Designing a minibinder against a DUF3795 domain-containing protein

The target, a DUF3795 domain-containing protein from Methanobacteriaceae, is: MKMPEKIDNMMFAPCGMNCKLCIKHISKSNPCPGCLIDSPNKTKNALKCKIKKCLETKRVKYCGRCSEFPCKLMKKQDKNYKKRYNYSTLDNAKRITYTGINRIMLEDKLNWECPSCGGIISIQERVCSDCGLNKED

The starting binder, 67 residues long, is: NKEIEIIEKILEILEKILKILDKLKKKVSKKESSEELDKIFEIIIEAKKILKKMNFRKKKKLKKLKS

Predicted complex (target, then binder):
Amino acid sequence: MKMPEKIDNMMFAPCGMNCKLCIKHISKSNPCPGCLIDSPNKTKNALKCKIKKCLETKRVKYCGRCSEFPCKLMKKQDKNYKKRYNYSTLDNAKRITYTGINRIMLEDKLNWECPSCGGIISIQERVCSDCGLNKED
Amino acid sequence: NKEIEIIEKILEILEKILKILDKLKKKVSKKESSEELDKIFEIIIEAKKILKKMNFRKKKKLKKLKS
Repeated sequence: MKMPEKIDNMMFAPCGMNCKLCIKHISKSNPCPGCLIDSPNKTKNALKCKIKKCLETKRVKYCGRCSEFPCKLMKKQDKNYKKRYNYSTLDNAKRITYTGINRIMLEDKLNWECPSCGGIISIQERVCSDCGLNKED
Repeated sequence: NKEIEIIEKILEILEKILKILDKLKKKVSKKESSEELDKIFEIIIEAKKILKKMNFRKKKKLKKLKS
């Protein structure tokens, strides 16, 4: 999957995940459309997401705009993502209030676009989905 | 090799400027000043994009010569 010229802001999950960089989204078969899209094509874990259900109850679109931020659910998710992928969803969620989603998406395009072919490098595999180039830090 | 090091130093400087912009963005209350900071951010991101592409090409050429 090629990196778009501009990552759609709808790909920014309420929890601070960038769904454009998710291995399940860039899958060749039955790709996940992103957390904000209502679709049966979402993964089972995305459909059961406690953070999304919490936001619906509180009627808040993003965790970074919640009065209880950073809550235990967000801290637990962030710890797991940092440990597994060296990617902070908590930092992303915090930044939407001041920096804005557009700047986060520009930074992610810069950091996660394959320099060889323009494909998407997923945070989970750190390998270009099109050409197999390994991400170098 | 010197060119790669110079480009990497420039990229570090641009990253420091982006961090300062984040701090300024938090302090700015006026919409016009906030929009000007967004324009500066976009210019810096474009400059970083160009430098990263140049550095990738130079590193790829250098790696090929070493093999």

The target's site runs along a helical stretch from Arg95 to Asn111 and into loops carrying Glu113, Pro115, Ser116 and Leu133. Every structure and outcome here comes from computational prediction, not laboratory measurement. Each design is made from, and compared with, the best so far, called the parent. The first parent is the starting binder, which the prediction cannot place reliably on the target.

Design 1. What do D22E and K25I in the binder's first helix, with K48F in its second, do? Result: The design ranks worse. It lengthens an acid and turns two lysines hydrophobic, but like the parent it has no dependable placement, so contacts cannot explain the difference.

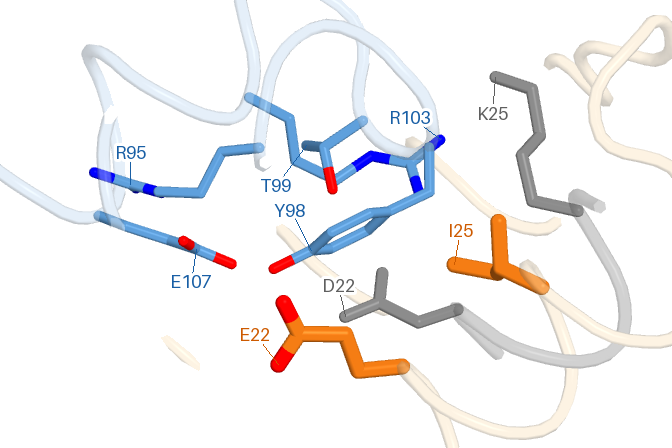
D22E and K25I with target Arg95, Tyr98, Thr99, Arg103 and Glu107; in close-ups, old side chains are gray, new ones orange and target residues blue. Throughout, dashed lines are the polar contacts of just the one model drawn; the discussion ignores those that don't recur across predictions.

Design 2. What about S29D in the first helix, E32P in the connecting loop and K58L in the second helix? Result: The predicted effect is strongly positive, and this becomes the parent. A well-defined complex appears. Binder Asp29 forms salt bridges with target Arg95 and Arg103, despite lying near the like-charged Glu107. Pro32 rests against target Tyr98, while Leu58 makes no consistent contact. Charge pairing and a stiffer loop plausibly help, though no substitution is tested alone.

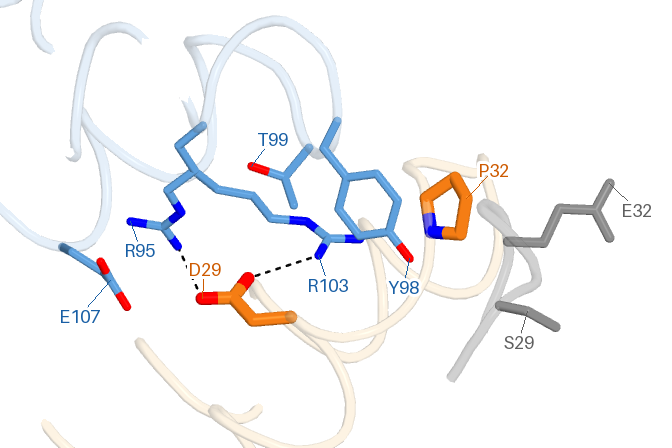
S29D and E32P with target Arg95, Tyr98 and Arg103, the old binder overlaid on the new pose.

Design 3. How does F41Y, in the second helix, fare? Result: It is a poorer predicted binder. Binder Phe41 lies against target Arg103 and Leu106. Tyrosine keeps that packing and adds a hydrogen bond to target Glu107, but binder Lys25 stops packing against that glutamate. The new bond may not repay the cost of accommodating a hydroxyl.

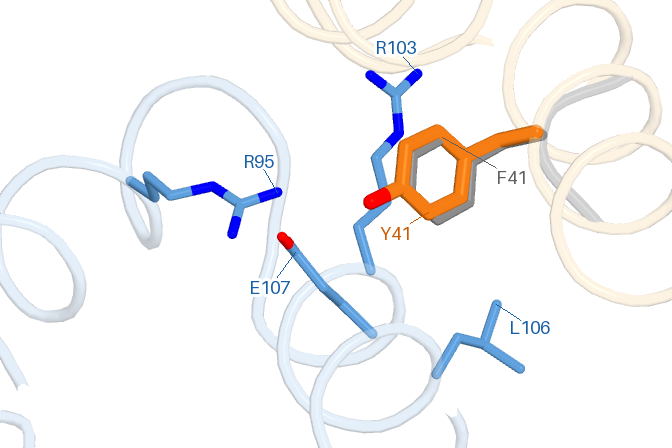
F41Y with target Arg103, Leu106 and Glu107.

Design 4. What follows from D29L in the first helix with D38E and E42L in the second? Result: The combination is predicted to weaken binding. Leu29 packs against target Thr99 and Arg103 but cannot make the aspartate's salt bridges. Glu38 keeps the bridge to Arg103, and Leu42 only grazes target Leu106, where glutamate packed. Binder Val28, Lys30 and Pro32 also lose their contacts with Arg103 or Tyr98. Removing the charge at 29 is a plausible cause.

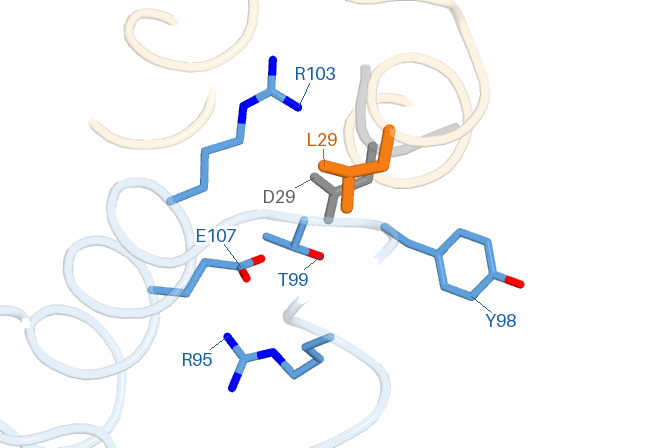
D29L with target Arg95, Thr99 and Arg103.

Design 5. How about K30L at the end of the first helix, with F41L and K49R in the second? Result: The design ranks far worse and can no longer be placed reliably. In the parent, Lys30 has a backbone hydrogen bond with target Tyr98, Phe41 covers target Arg103 and Leu106, and Lys49 sits near target Lys109. This design alone cannot show which change matters.

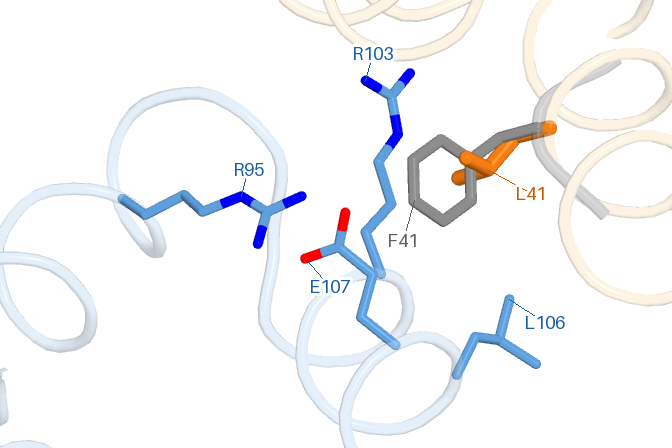
F41L with target Arg103 and Leu106, the variant overlaid on the parent's pose.

Design 6. What happens with L37V, E42R and K48P, all in the second helix? Result: The predicted effect is strongly negative, and no clear binding arrangement survives. The parent's Leu37 just brushes target Arg103, while Glu42 and Lys48 pack against target Leu106 and Leu110 respectively. Proline may disrupt the helix, and Arg42 brings positive charge toward an already basic surface; either could contribute.

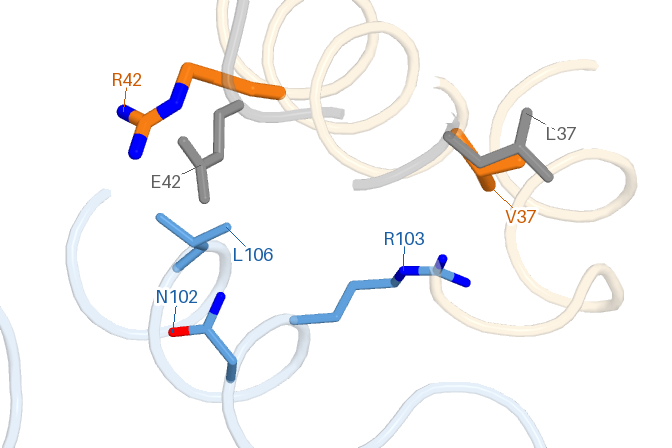
E42R and L37V with target Asn102, Arg103 and Leu106.

Design 7. What does F41L do alone? Result: It is predicted to weaken binding greatly. The complex becomes uncertain, so this substitution would suffice to explain design 5. Leucine is hydrophobic too, but apparently cannot replace the broad, flat ring lying against target Arg103 and Leu106.

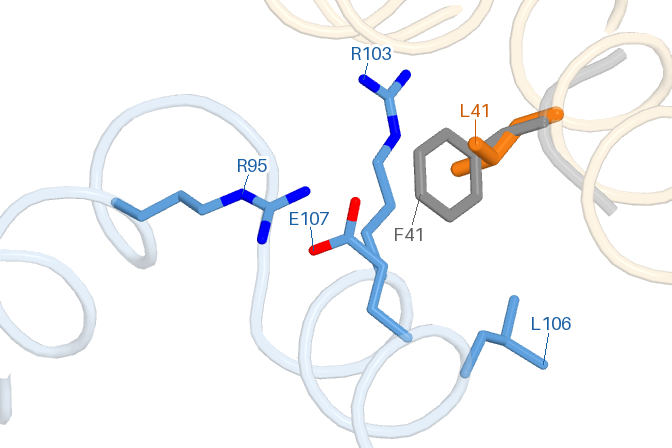
F41L with target Arg103, Leu106 and Glu107, the variant overlaid on the parent's pose.

Design 8. And I45R, one turn along the same helix? Result: This is a much poorer predicted binder, with no reliable placement. Binder Ile45 fits against target Leu106 and Leu110. A long, charged arginine is probably ill-suited to that hydrophobic patch.

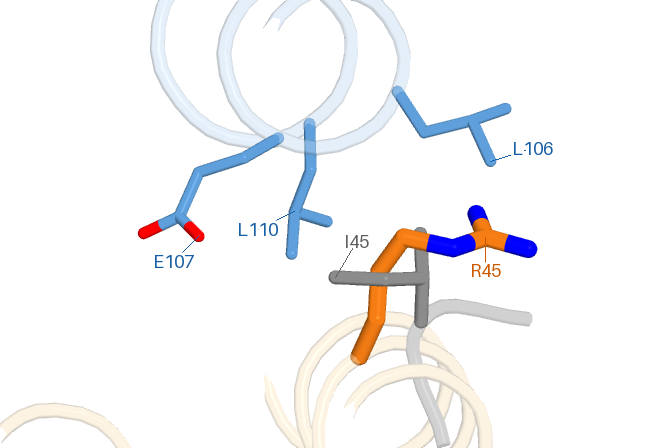
I45R with target Leu106, Glu107 and Leu110.

Design 9. What comes of L37V, F41H and F56M in the second helix? Result: The design ranks far worse, and the docking becomes uncertain. Valine shortens a marginal contact with target Arg103, and histidine puts a smaller, polar ring at 41. Methionine replaces the ring that packs against target Pro115, Ser116 and Leu133. The earlier results at 41 make histidine a suspect, but the effects cannot be separated.

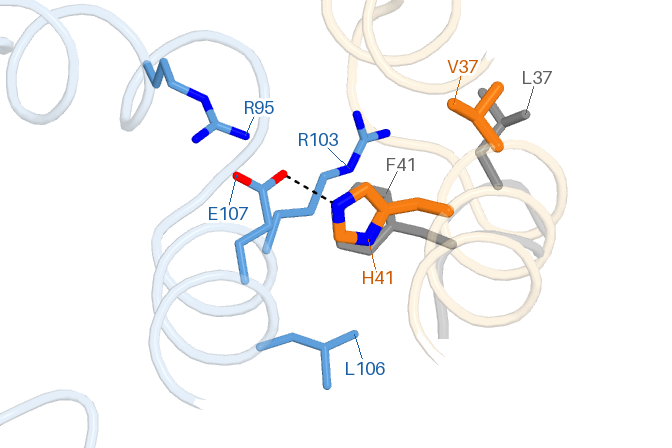
F41H and L37V with target Arg103, Leu106 and Glu107.

Design 10. What is the effect of F56S by itself? Result: The predicted effect is strongly negative, leaving no well-defined complex. Small, polar serine cannot cover target Pro115, Ser116 and Leu133 as phenylalanine does. Binder Phe56 therefore seems to anchor the far end of the interface.

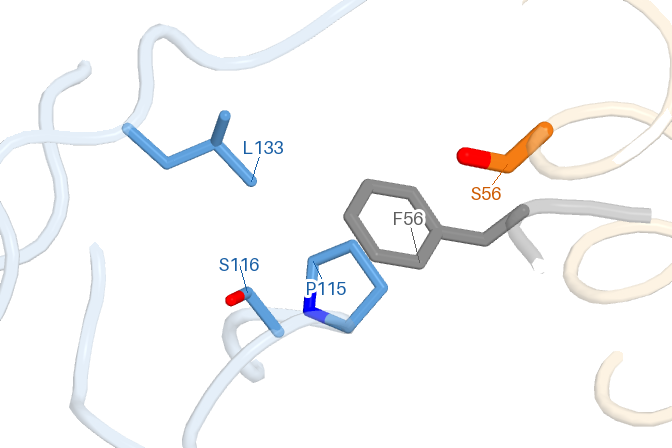
F56S with target Pro115, Ser116 and Leu133.

Design 11. What does K49R, in the second helix, do alone? Result: It is predicted to strengthen binding and becomes the parent. Arginine remains near the like-charged target Lys109, as lysine was, but adds packing against target Leu110 and a salt bridge with Glu113. Its longer reach probably allows this. Any benefit was hidden in design 5, where F41L accompanied it.

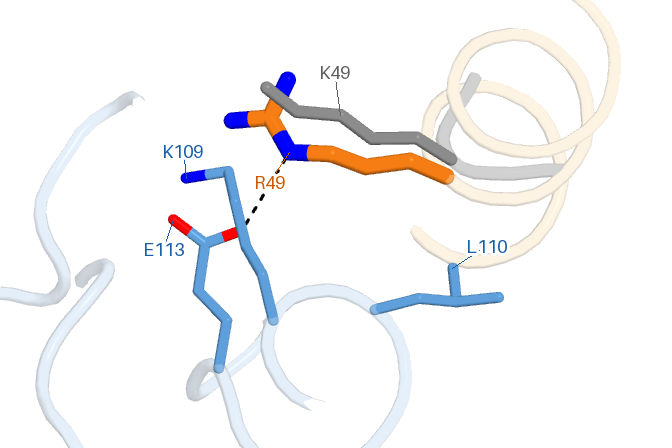
K49R with target Lys109, Leu110 and Glu113.

Design 12. How do E35G, K59R and K64R, at the two ends of the second helix, compare? Result: The design ranks about the same, and the parent stays. None of the original residues touches the target consistently, nor do Gly35 and Arg64. Arg59 gains a salt bridge with target Glu136, but this peripheral, probably exposed pairing brings no evident net benefit.

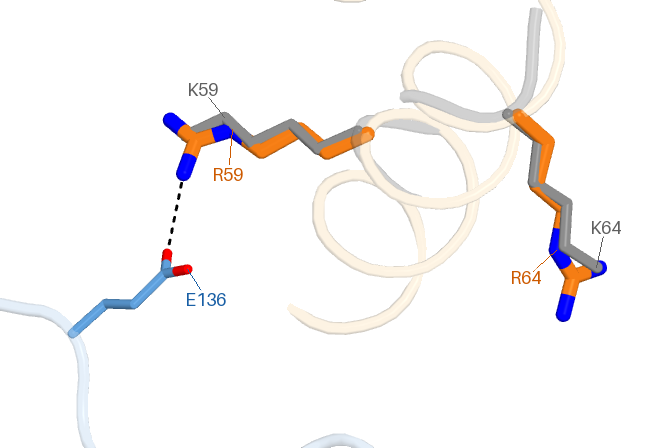
K59R and K64R with target Glu136.

Design 13. What about K30R, K31L and L37R, in and around the loop? Result: They are predicted to weaken binding substantially. Backbone hydrogen bonds from binder positions 30 and 31, to target Tyr98 and Arg103 respectively, disappear, as does Val28's to Arg103. Arg37 bonds to the Tyr98 backbone but brings positive charge beside Arg103. Binder Asp29 gives up its bridge to Arg103 and contacts target Thr99 instead. The network around Arg103 appears disrupted, perhaps through repulsion from Arg37.

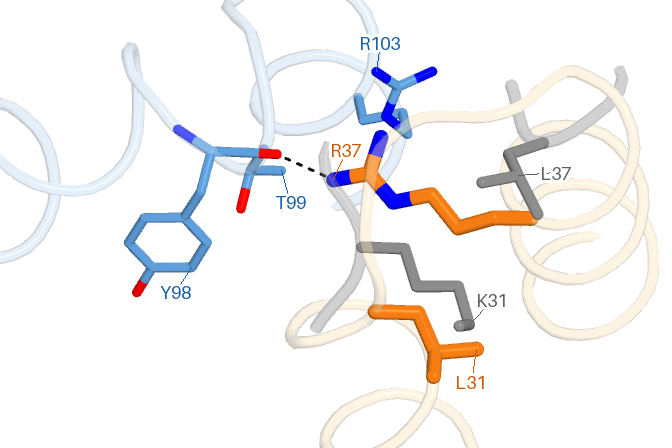
L37R and K31L with target Tyr98, Thr99 and Arg103.

Design 14. What happens with S33L in the loop and R49K and K52L in the second helix? Result: The design ranks worse. Leu33 keeps serine's backbone hydrogen bond with target Tyr98 and its packing on Thr99, though binder Lys30 and Pro32 lose their Tyr98 contacts. Positions 49 and 52 still touch target Leu110, but Lys49 lacks the bridge to Glu113 and Leu52 lacks lysine's hydrogen bond to Asn111. Undoing K49R likely explains part of the decline.

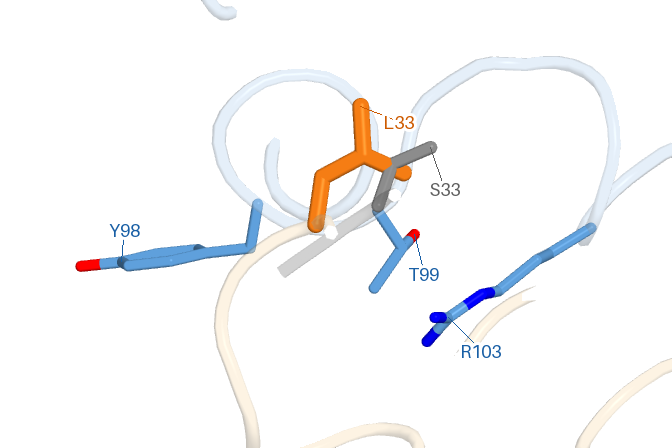
S33L with target Tyr98, Thr99 and Arg103.

Design 15. How do K30L and K31R, where the first helix meets the loop, fare with E42I in the second helix? Result: The design is a far poorer predicted binder. Leu30 loses the backbone hydrogen bond with target Tyr98 and hardly meets it. Arg31 keeps the backbone bond with target Arg103, and Ile42 packs against Leu106 as glutamate did. These modest contact changes do not explain so large a drop.

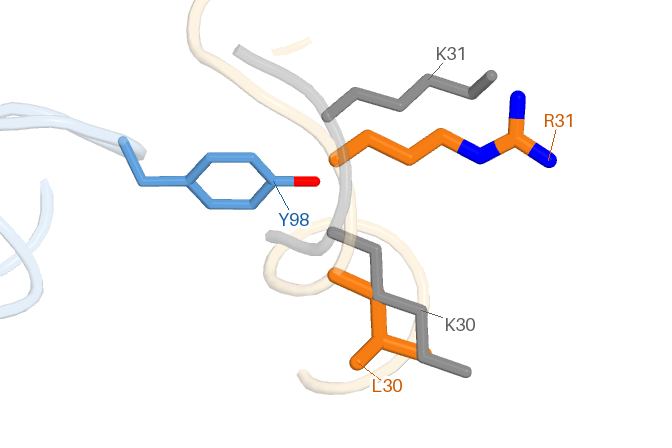
K31R and K30L with target Tyr98.

Design 16. What do K25R in the first helix and E42A and K48M in the second bring? Result: The predicted effect is positive, and this becomes the parent. Arg25 keeps lysine's packing and salt bridge with target Glu107. Met48 lies against target Leu110 as lysine did, but without a charge, while Ala42 nearly lets go of Leu106. Binder Pro32 gains a backbone hydrogen bond with target Arg103, and Arg49 now packs against Lys109. Methionine's hydrophobicity and alanine's preference for helices may help, but the credit cannot be divided.

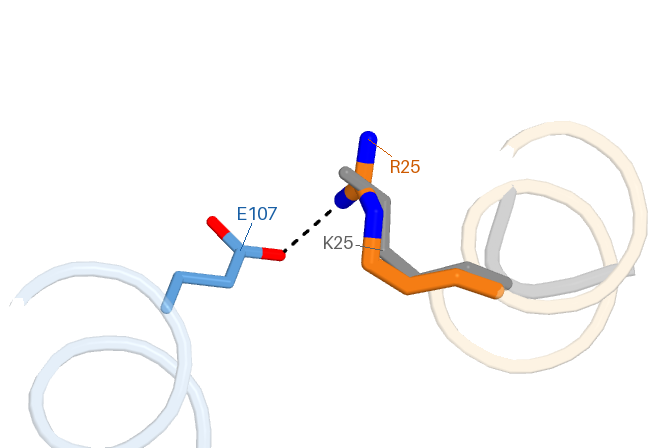
K25R with target Glu107.

Design 17. What about K27E in the first helix, K59R in the second and S67Q at the C-terminus? Result: The predicted effect is neutral, and the parent stays. None of these positions contacts the target consistently before or after, so Arg59's bridge from design 12 does not recur. Binder Val28 loses its backbone hydrogen bond with target Arg103 at no clear net cost.

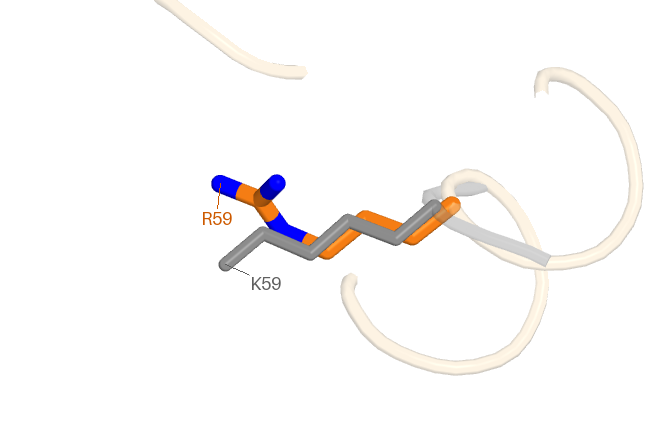
K59R, with no target residue close enough to be drawn.

The best overall is design 16, which carries S29D, E32P, K58L, K49R, K25R, E42A and K48M. It ranks far better than the start and has a confidently predicted interface. Its sequence is: NKEIEIIEKILEILEKILKILDKLRKKVDKKPSSEELDKIFAIIIEAMRILKKMNFRLKKKLKKLKS

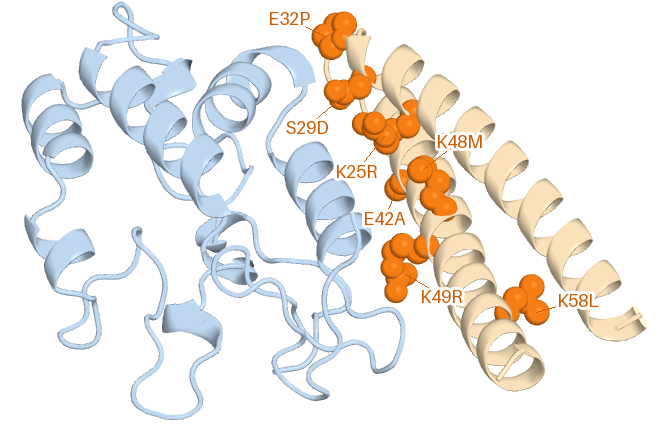
The whole final complex, with the target pale blue, the binder pale orange and side chains that differ from the start as orange spheres.

What does this target want from a binder? The predictions favor a hydrophobic strip along the second helix: Phe41 against target Arg103 and Leu106, Ile45 against Leu106 and Leu110, and Phe56 against Pro115, Ser116 and Leu133. Single substitutions support each of these. Binder Met48 and Lys52 add packing on Leu110.

Around that strip, the predictions favor complementary charges: binder Asp29 for target Arg95 and Arg103, Asp38 for Arg103, Arg25 for Glu107, and Arg49 and Lys53 for Glu113. Of these, only arginine at 49 is tested alone. Binder residues 28 to 33, including Pro32, hold target Tyr98 and Arg103 largely through backbone hydrogen bonds, so the shape of this turn appears worth preserving.

The predictions disfavor leucine or tyrosine at 41, arginine at 45 and serine at 56. With less certainty, because other substitutions came along, they also disfavor removing the acid at 29, replacing Lys30, adding positive charge near target Arg103 and putting proline inside the second helix. An extra hydrogen bond or peripheral salt bridge does not by itself make a better predicted binder.